Scientist: The target is a YdhG-like domain-containing protein from Bacteroidota, possibly a single domain of it: MEDELSPLDAYFAARPEPERSCLHFLRRLILQLDPAMTEAWKYRMPFYYLHGKMFCYLRHHRQYRQPYIGIMEGRRLSHPLLLAEGRARVRILLVDPHQDLDAGTISSILLEARRFYPN

The starting binder is an antibody Fv: VH: QVQLVQSGAEVKKPGSSVKVSCKASGYTSNFYVINWVRQAPGQGLEYLGIILPEIGVTNYNEKFKGRVTITADKSTSTAYMELSSLRSEDTAVYYCARQEFPVSRRSEPKEVWGQGTMVTVSS VL: DVVMTQSPLSLPVTLGQPASISCRSSQSLLYSESLIERYWFQQRPGQSPRRLIYQISKRSSGVPDRFSGSGSGTDFTLKISRVEAEDVGVYYCMQQMRWLITFGQGTKLEIK

Computed backbone of the complex, before any changes:
Amino acid sequence: MEDELSPLDAYFAARPEPERSCLHFLRRLILQLDPAMTEAWKYRMPFYYLHGKMFCYLRHHRQYRQPYIGIMEGRRLSHPLLLAEGRARVRILLVDPHQDLDAGTISSILLEARRFYPN
Amino acid sequence: QVQLVQSGAEVKKPGSSVKVSCKASGYTSNFYVINWVRQAPGQGLEYLGIILPEIGVTNYNEKFKGRVTITADKSTSTAYMELSSLRSEDTAVYYCARQEFPVSRRSEPKEVWGQGTMVTVSS
Amino acid sequence: DVVMTQSPLSLPVTLGQPASISCRSSQSLLYSESLIERYWFQQRPGQSPRRLIYQISKRSSGVPDRFSGSGSGTDFTLKISRVEAEDVGVYYCMQQMRWLITFGQGTKLEIK
């Protein structure tokens, strides 16, 4: 008797390698930043909330064929790896699943964004 | 080369508090967490709590909530665990353990344990 | 609350023979597989714990290849293919789900 996966867990399980491993790593990284971080399935993608407010999301970038982290308060950051691509508020961080991720850089950017979410 | 050095053994009376320190030396800085774990004589390992020193967020084992406080001082690379309202059953060796965030998907996350601090609670 | 149940709690083994320690989590793996990390630790007499296995089956640096980990569902296992005298100690499984950490009770391995 198998439990059915939630749409969220199915999303992570269904991705082909190497993207699946990359997404699992990013999921853990985001969720370990703060015990108050929550995860939801919204707009057909994984969304992460901190203190009831949208913090970031994971999505596939069709042009680059890579996952990316969309940072909701991203315009309040200044980091060379963040792209606007015409977005007014959100900034995105592309993650190449074919290379080793720089977890220190990703964590640093996310921890800086986290400071905009007091409580 | 990389070490966590904990403060020395302590003897405490019931109802008092103890604060154990955990200092990192010889370590290249990365994002990391500090876990605190204890072991009563002849017993197993018991988790107390965790801190992410970069931003000071903590999480505690519910059994110890209200009695345990974990803090860190980034400037000295030192974490602290304070346990209040001590009882005889709090007699244990208290360990800190440092776990680094993985540098990459393929790299092994580093882990280092302190030597342990014996805390004895007796009248 | 998650409970980690180890079996056996006492494991006398003849030198050179295999040993196997099992651990069962009270929490289903299916809903949280990407969020759950599973570990095995060794504590030799008089020493701090040391990690043997992470991510169910990956050996930590410096751990001999006679140690292996495996698991599926709520169950995971540490195996030692040939027990050596230096393997005496207590073995703990551990599960981490985000910031929630739970240890098993420990298995005392002794040479008989």

Where do they meet?

Colleague: Mostly on the target's helical stretches from Ser21 to Leu33 and Ala103 to Arg114, and the loops around Pro35 and Asp100. I mark antibody residues HC or LC for heavy or light chain, numbered sequentially along each; unmarked residues are the target's. The HC loops reach Phe25, Leu33, Asp100 and Leu111, while the LC loops cover much of His24 to Pro35. All the structures and binding effects here are inferred by computation, not observed.

Scientist: What does HC Pro102Phe do in the first round?

Colleague: It makes a far better predicted binder and becomes the running best. The proline, in CDR-H3, rests against Phe25, whereas phenylalanine lies against Gln32, Leu33 and Ser107. The loop's hydrogen bonds shift too: HC Val103 loses its backbone bond to Ala103, HC Ser104 gains bonds to the backbones of Leu101 and Ala103, and the HC Arg106 backbone bonds to Asp100. The large ring probably fills space between the helices, outweighing some lost packing at Gly104 and Leu111.

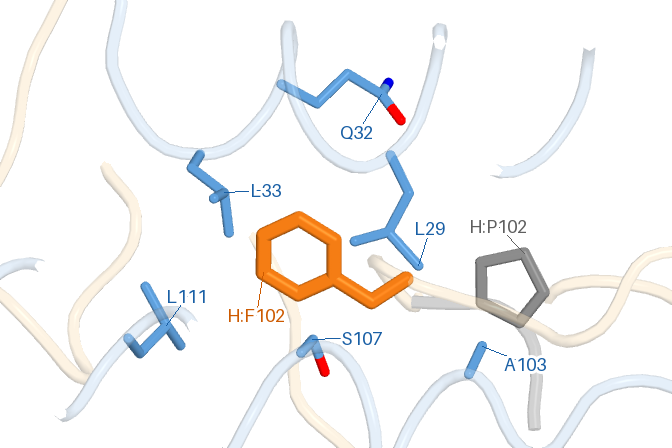
HC Pro102Phe, with the old binder laid onto the new pose, the old side chain gray, the new one orange, and target residues including Gln32, Leu33 and Ser107 blue. Dashes in these pictures mark polar contacts in a single prediction; the text counts only contacts that most of the models share.

Scientist: What about adding HC Ile55Thr?

Colleague: That is expected to enhance affinity, and it is carried forward. Isoleucine in this CDR-H2 position touches Leu111 and Arg114; threonine keeps only Arg114. Elsewhere, LC Arg98 loses a hydrogen bond to the Pro35 backbone. A smaller, polar side chain may be more comfortable beside a charged arginine, but the contacts alone don't explain the gain.

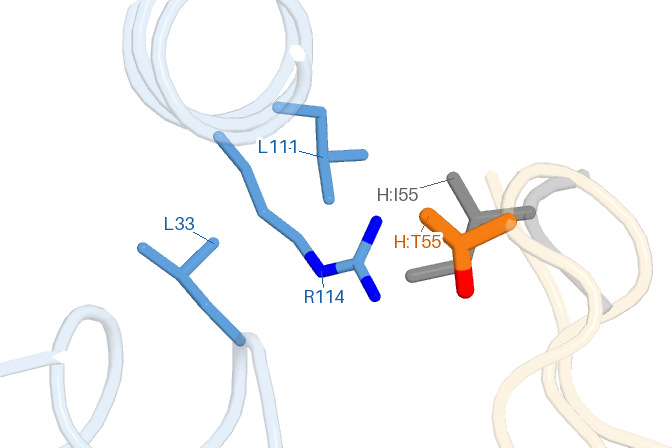
HC Ile55Thr with target Leu33, Leu111 and Arg114.

Scientist: With that threonine in place, how does HC Phe102Pro fare?

Colleague: It is predicted to diminish binding greatly. The position gives up Gln32, Leu33 and Ser107 and returns to Phe25. HC Val103 regains its backbone bond to Ala103, and neighbouring loop residues pick up Asp100 and Cys22, but these apparently cannot replace the ring's packing. The phenylalanine stays.

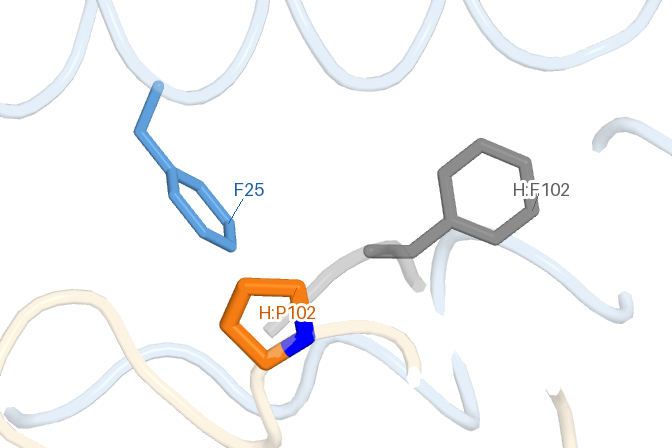
HC Phe102Pro with target Phe25, the old binder laid onto the new pose.

Scientist: And LC Arg98Ile, in CDR-L3?

Colleague: The mutation is predicted to boost binding, so it joins the running best. Arginine touches Leu31 and hydrogen-bonds to the backbones of Leu31, Asp34 and Met37. Isoleucine gives up those bonds and nestles against Arg28, Leu31 and Gln32. Meanwhile, LC Trp99 moves its hydrogen bond from the Gln32 backbone to that of Leu31, and the HC Phe101 backbone gains one to Gln32. A compact hydrophobic group plausibly suits this helix face, and removing a positive charge near Arg28 may help.

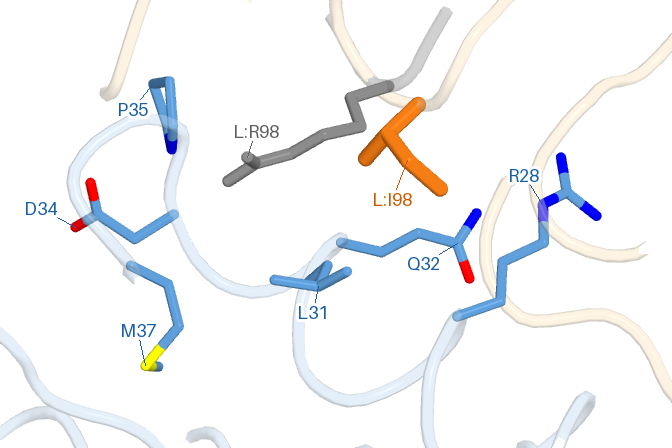
LC Arg98Ile with target Arg28, Leu31, Gln32, Asp34, Pro35 and Met37.

Scientist: What happens with HC Phe102Ile?

Colleague: The result is a far poorer predicted binder, and it is set aside. In the running best, phenylalanine contacts Leu29, Gln32, Leu33 and Ser107; isoleucine only grazes Phe25 and Ala103. The hydrogen bonds from HC Phe101 to Gln32 and HC Ser104 to Leu101 also vanish, though some contacts form elsewhere. Being hydrophobic seems insufficient here without the ring's reach and flat shape.

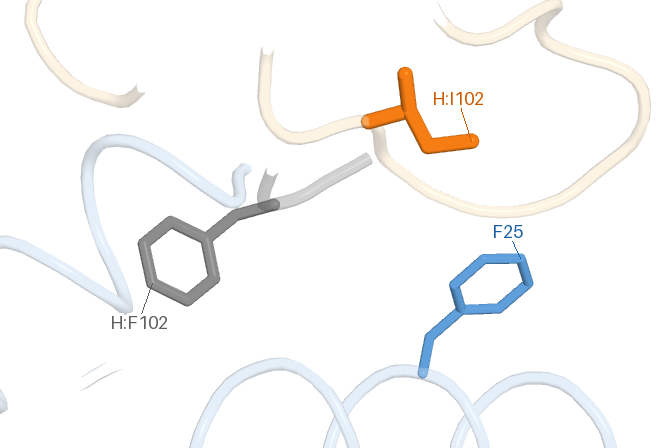
HC Phe102Ile with target Phe25, the old binder laid onto the new pose.

Scientist: How about its neighbour, with HC Phe101Tyr?

Colleague: Expected affinity is about the same, so the running best stands. Both rings lie against Gln32. Phenylalanine hydrogen-bonds to that residue through its own backbone, while tyrosine bonds to the target's backbone. The shared aromatic packing may be why the hydroxyl makes little difference.

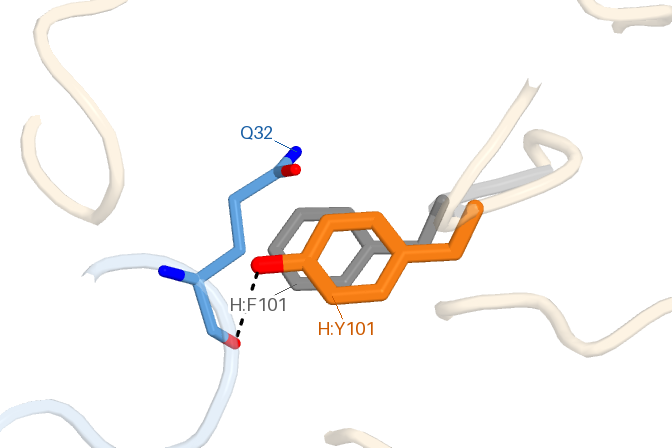
HC Phe101Tyr with target Gln32.

Scientist: Further along that loop, what does HC Arg106His do?

Colleague: It leaves predicted binding essentially unchanged and isn't adopted. Histidine sits against Asp100, as arginine does. The starting design has a salt bridge here, but the running best shows only packing, which presumably needs no full positive charge.

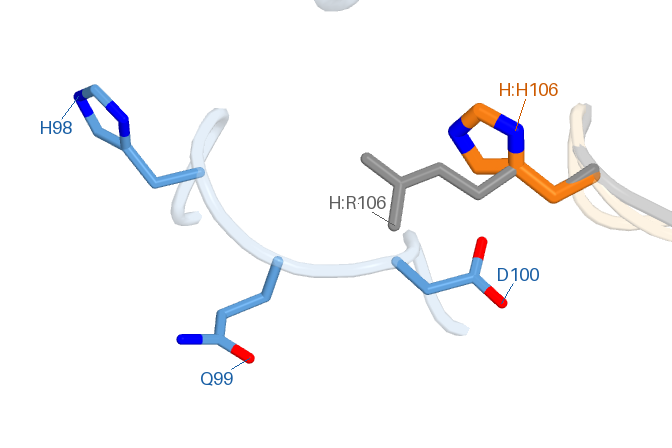
HC Arg106His with target His98, Gln99 and Asp100.

Scientist: What comes of LC Leu35Lys, in CDR-L1?

Colleague: A comparable predicted binder, so leucine stays. Leucine lies across Arg27, Arg28 and Leu31. Lysine keeps Leu31 and forms a salt bridge with Glu39, but brings its charge close to Arg27. Its loop neighbours gain contacts, while LC Ile98 loses Arg28. The gains and costs may simply cancel.

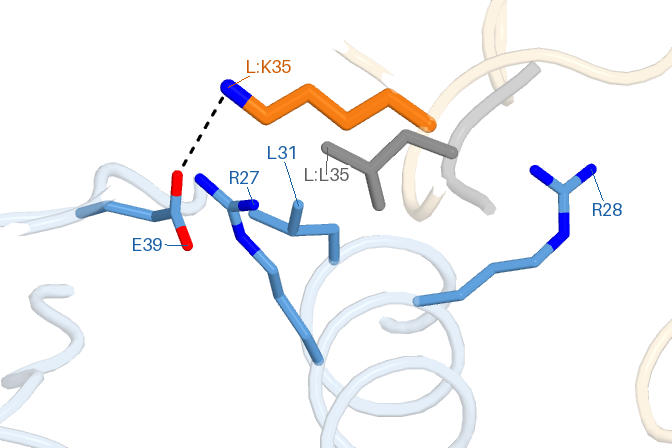
LC Leu35Lys with target Arg27, Arg28, Leu31 and Glu39.

Scientist: And the round with HC Leu52Ile?

Colleague: That mutation is expected to reduce affinity and is dropped. Leucine only brushes Leu33, and isoleucine is similarly loose against Gln32 and Leu33. Nearby, HC Thr55 loses Arg114, although HC Val57 gains Asp34 and LC Tyr31 gains Asp9. Branching closer to the backbone might nudge CDR-H2 out of place, but the residue's own contacts offer little explanation.

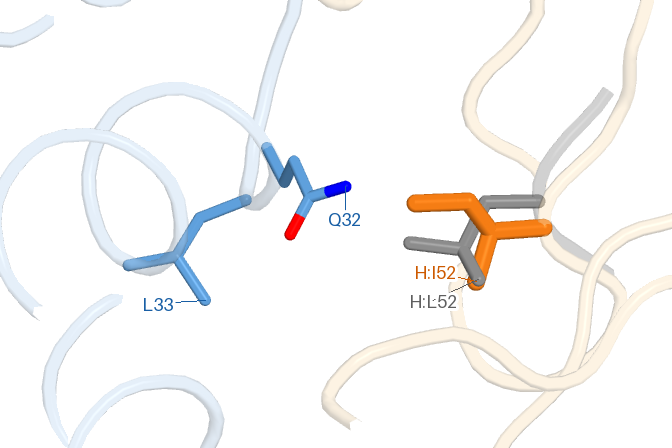
HC Leu52Ile with target Gln32 and Leu33.

Scientist: How does LC Ser34His compare with the running best?

Colleague: Predicted binding is about level, and serine is retained. Serine both touches and hydrogen-bonds to His24. Histidine keeps the contact without the bond, and LC Ile98 loses Arg28. That suggests this hydrogen bond is dispensable, or that the larger ring makes up for it.

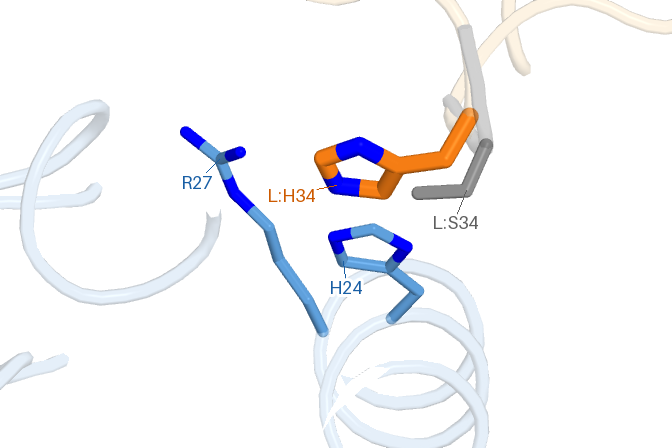
LC Ser34His with target His24 and Arg27.

Scientist: What about LC Tyr31Ala?

Colleague: No real change in affinity is expected, and it isn't carried forward. Tyrosine only skims Asp9, while alanine settles against it. This ring appears to contribute little to the interface, so an aromatic residue's value likely depends on where it sits.

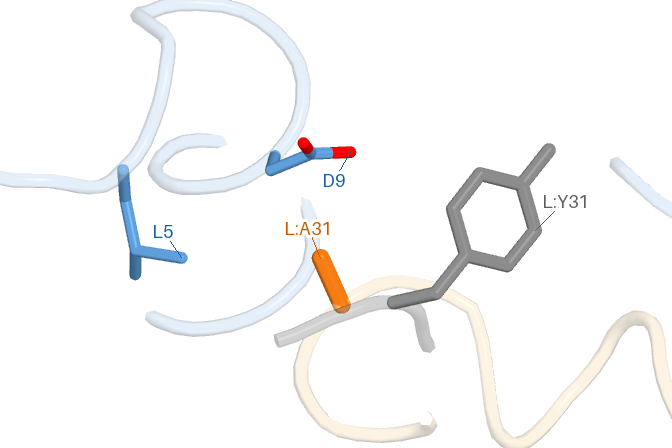
LC Tyr31Ala with target Leu5 and Asp9.

Scientist: And next door, LC Ser32Arg?

Colleague: It is neither a better nor a poorer predicted binder, so the running best holds. Serine makes glancing contact with Arg27. Arginine reaches Asp9 and forms a salt bridge, and the LC Leu35 backbone gains a hydrogen bond to Arg28. But the new positive charge also lies near Arg27, and that repulsion may offset the attraction.

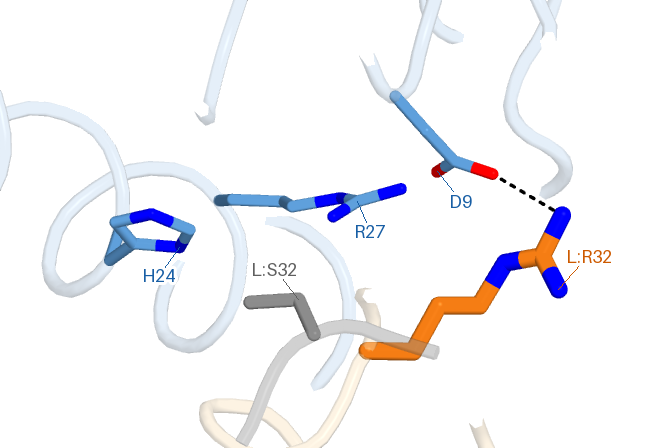
LC Ser32Arg with target Asp9, His24 and Arg27.

Scientist: Back in CDR-H3, what does HC Phe101Asn do?

Colleague: It is predicted to diminish binding and isn't kept. Phenylalanine has both packing and a backbone hydrogen bond with Gln32, whereas asparagine finds no lasting contact with the target. HC Ser104 also loses its bond to Leu101, though LC Ser34 gains one to Arg27. Since tyrosine is tolerated here, I infer that a ring against Gln32 helps seat the loop.

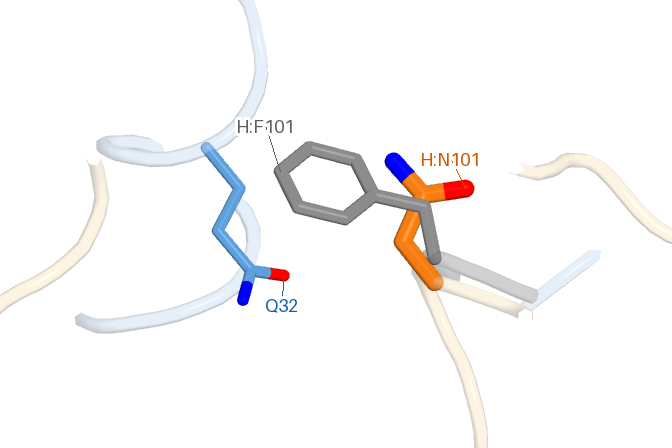
HC Phe101Asn with target Gln32.

Scientist: How does HC Phe102Pro fare now that LC Ile98 is present?

Colleague: Expected affinity is sharply reduced, and the running best is unchanged. Proline trades Leu29, Gln32, Leu33 and Ser107 for Phe25. As with isoleucine at this position, the bonds from HC Phe101 to Gln32 and HC Ser104 to Leu101 disappear. Contacts gained elsewhere with Ser107, Cys22 and Arg27 don't compensate, so the ring seems important with either light chain.

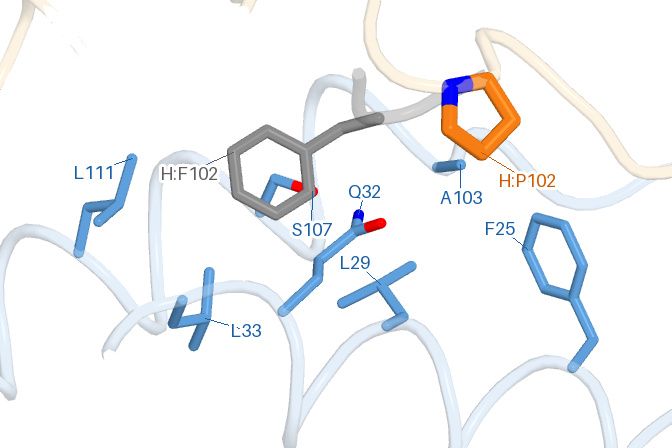
HC Phe102Pro with target residues including Phe25, Leu29, Gln32, Leu33 and Ser107.

Scientist: And LC Leu35Tyr?

Colleague: Binding is predicted to stay much the same, so leucine remains. Tyrosine keeps Leu31 but gives up leucine's contacts with Arg27 and Arg28, while LC Ser34 gains a hydrogen bond to Arg27. Leucine, lysine and tyrosine all reach Leu31, which may be most of what this position needs.

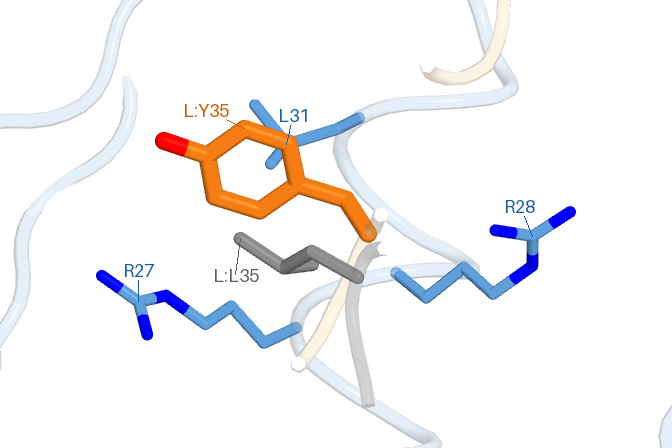
LC Leu35Tyr with target Arg27, Arg28 and Leu31.

Scientist: Which design ranks highest overall?

Colleague: The one with HC Ile55Thr + HC Pro102Phe + LC Arg98Ile. It is a far better predicted binder than the start, and its interface is modelled with confidence. Its sequence is: VH: QVQLVQSGAEVKKPGSSVKVSCKASGYTSNFYVINWVRQAPGQGLEYLGIILPETGVTNYNEKFKGRVTITADKSTSTAYMELSSLRSEDTAVYYCARQEFFVSRRSEPKEVWGQGTMVTVSS VL: DVVMTQSPLSLPVTLGQPASISCRSSQSLLYSESLIERYWFQQRPGQSPRRLIYQISKRSSGVPDRFSGSGSGTDFTLKISRVEAEDVGVYYCMQQMIWLITFGQGTKLEIK

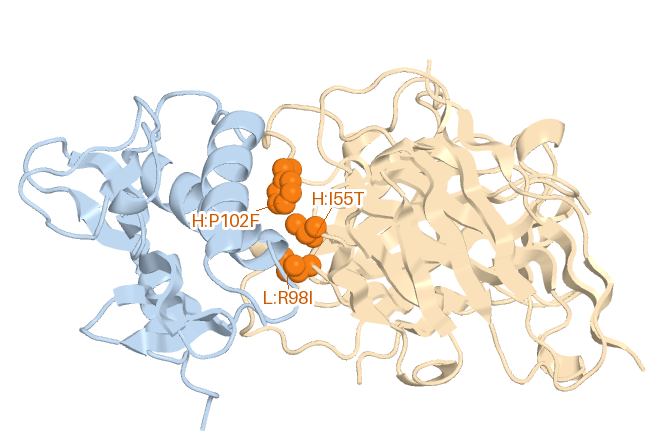
The whole final complex, with the target pale blue, the binder pale orange, and the side chains that differ from the start as orange spheres.

Scientist: So what does this target want from a binder?

Colleague: Above all, the predictions favor phenylalanine at HC 102, spanning Leu29, Gln32, Leu33 and Ser107. Beside it, they favor an aromatic ring at HC 101 against Gln32, either phenylalanine or tyrosine. At LC 98 they prefer hydrophobic isoleucine to arginine, against Arg28, Leu31 and Gln32, and at HC 55 they prefer small, polar threonine to isoleucine, beside Arg114.

The modelled interface also includes LC Trp99 against Gln32, Asp34 and Pro35, a salt bridge from LC Glu37 to Arg28, and a hydrogen bond from HC Ser104 to the Leu101 backbone, though no mutation tests those positions. HC 106 and LC 31, 32, 34 and 35 accept the replacements tried, with no predicted gain.

The predictions argue against proline or isoleucine at HC 102, asparagine at HC 101, and isoleucine in place of leucine at HC 52. They also show no benefit from a new salt bridge that brings a positive charge close to the target's Arg27.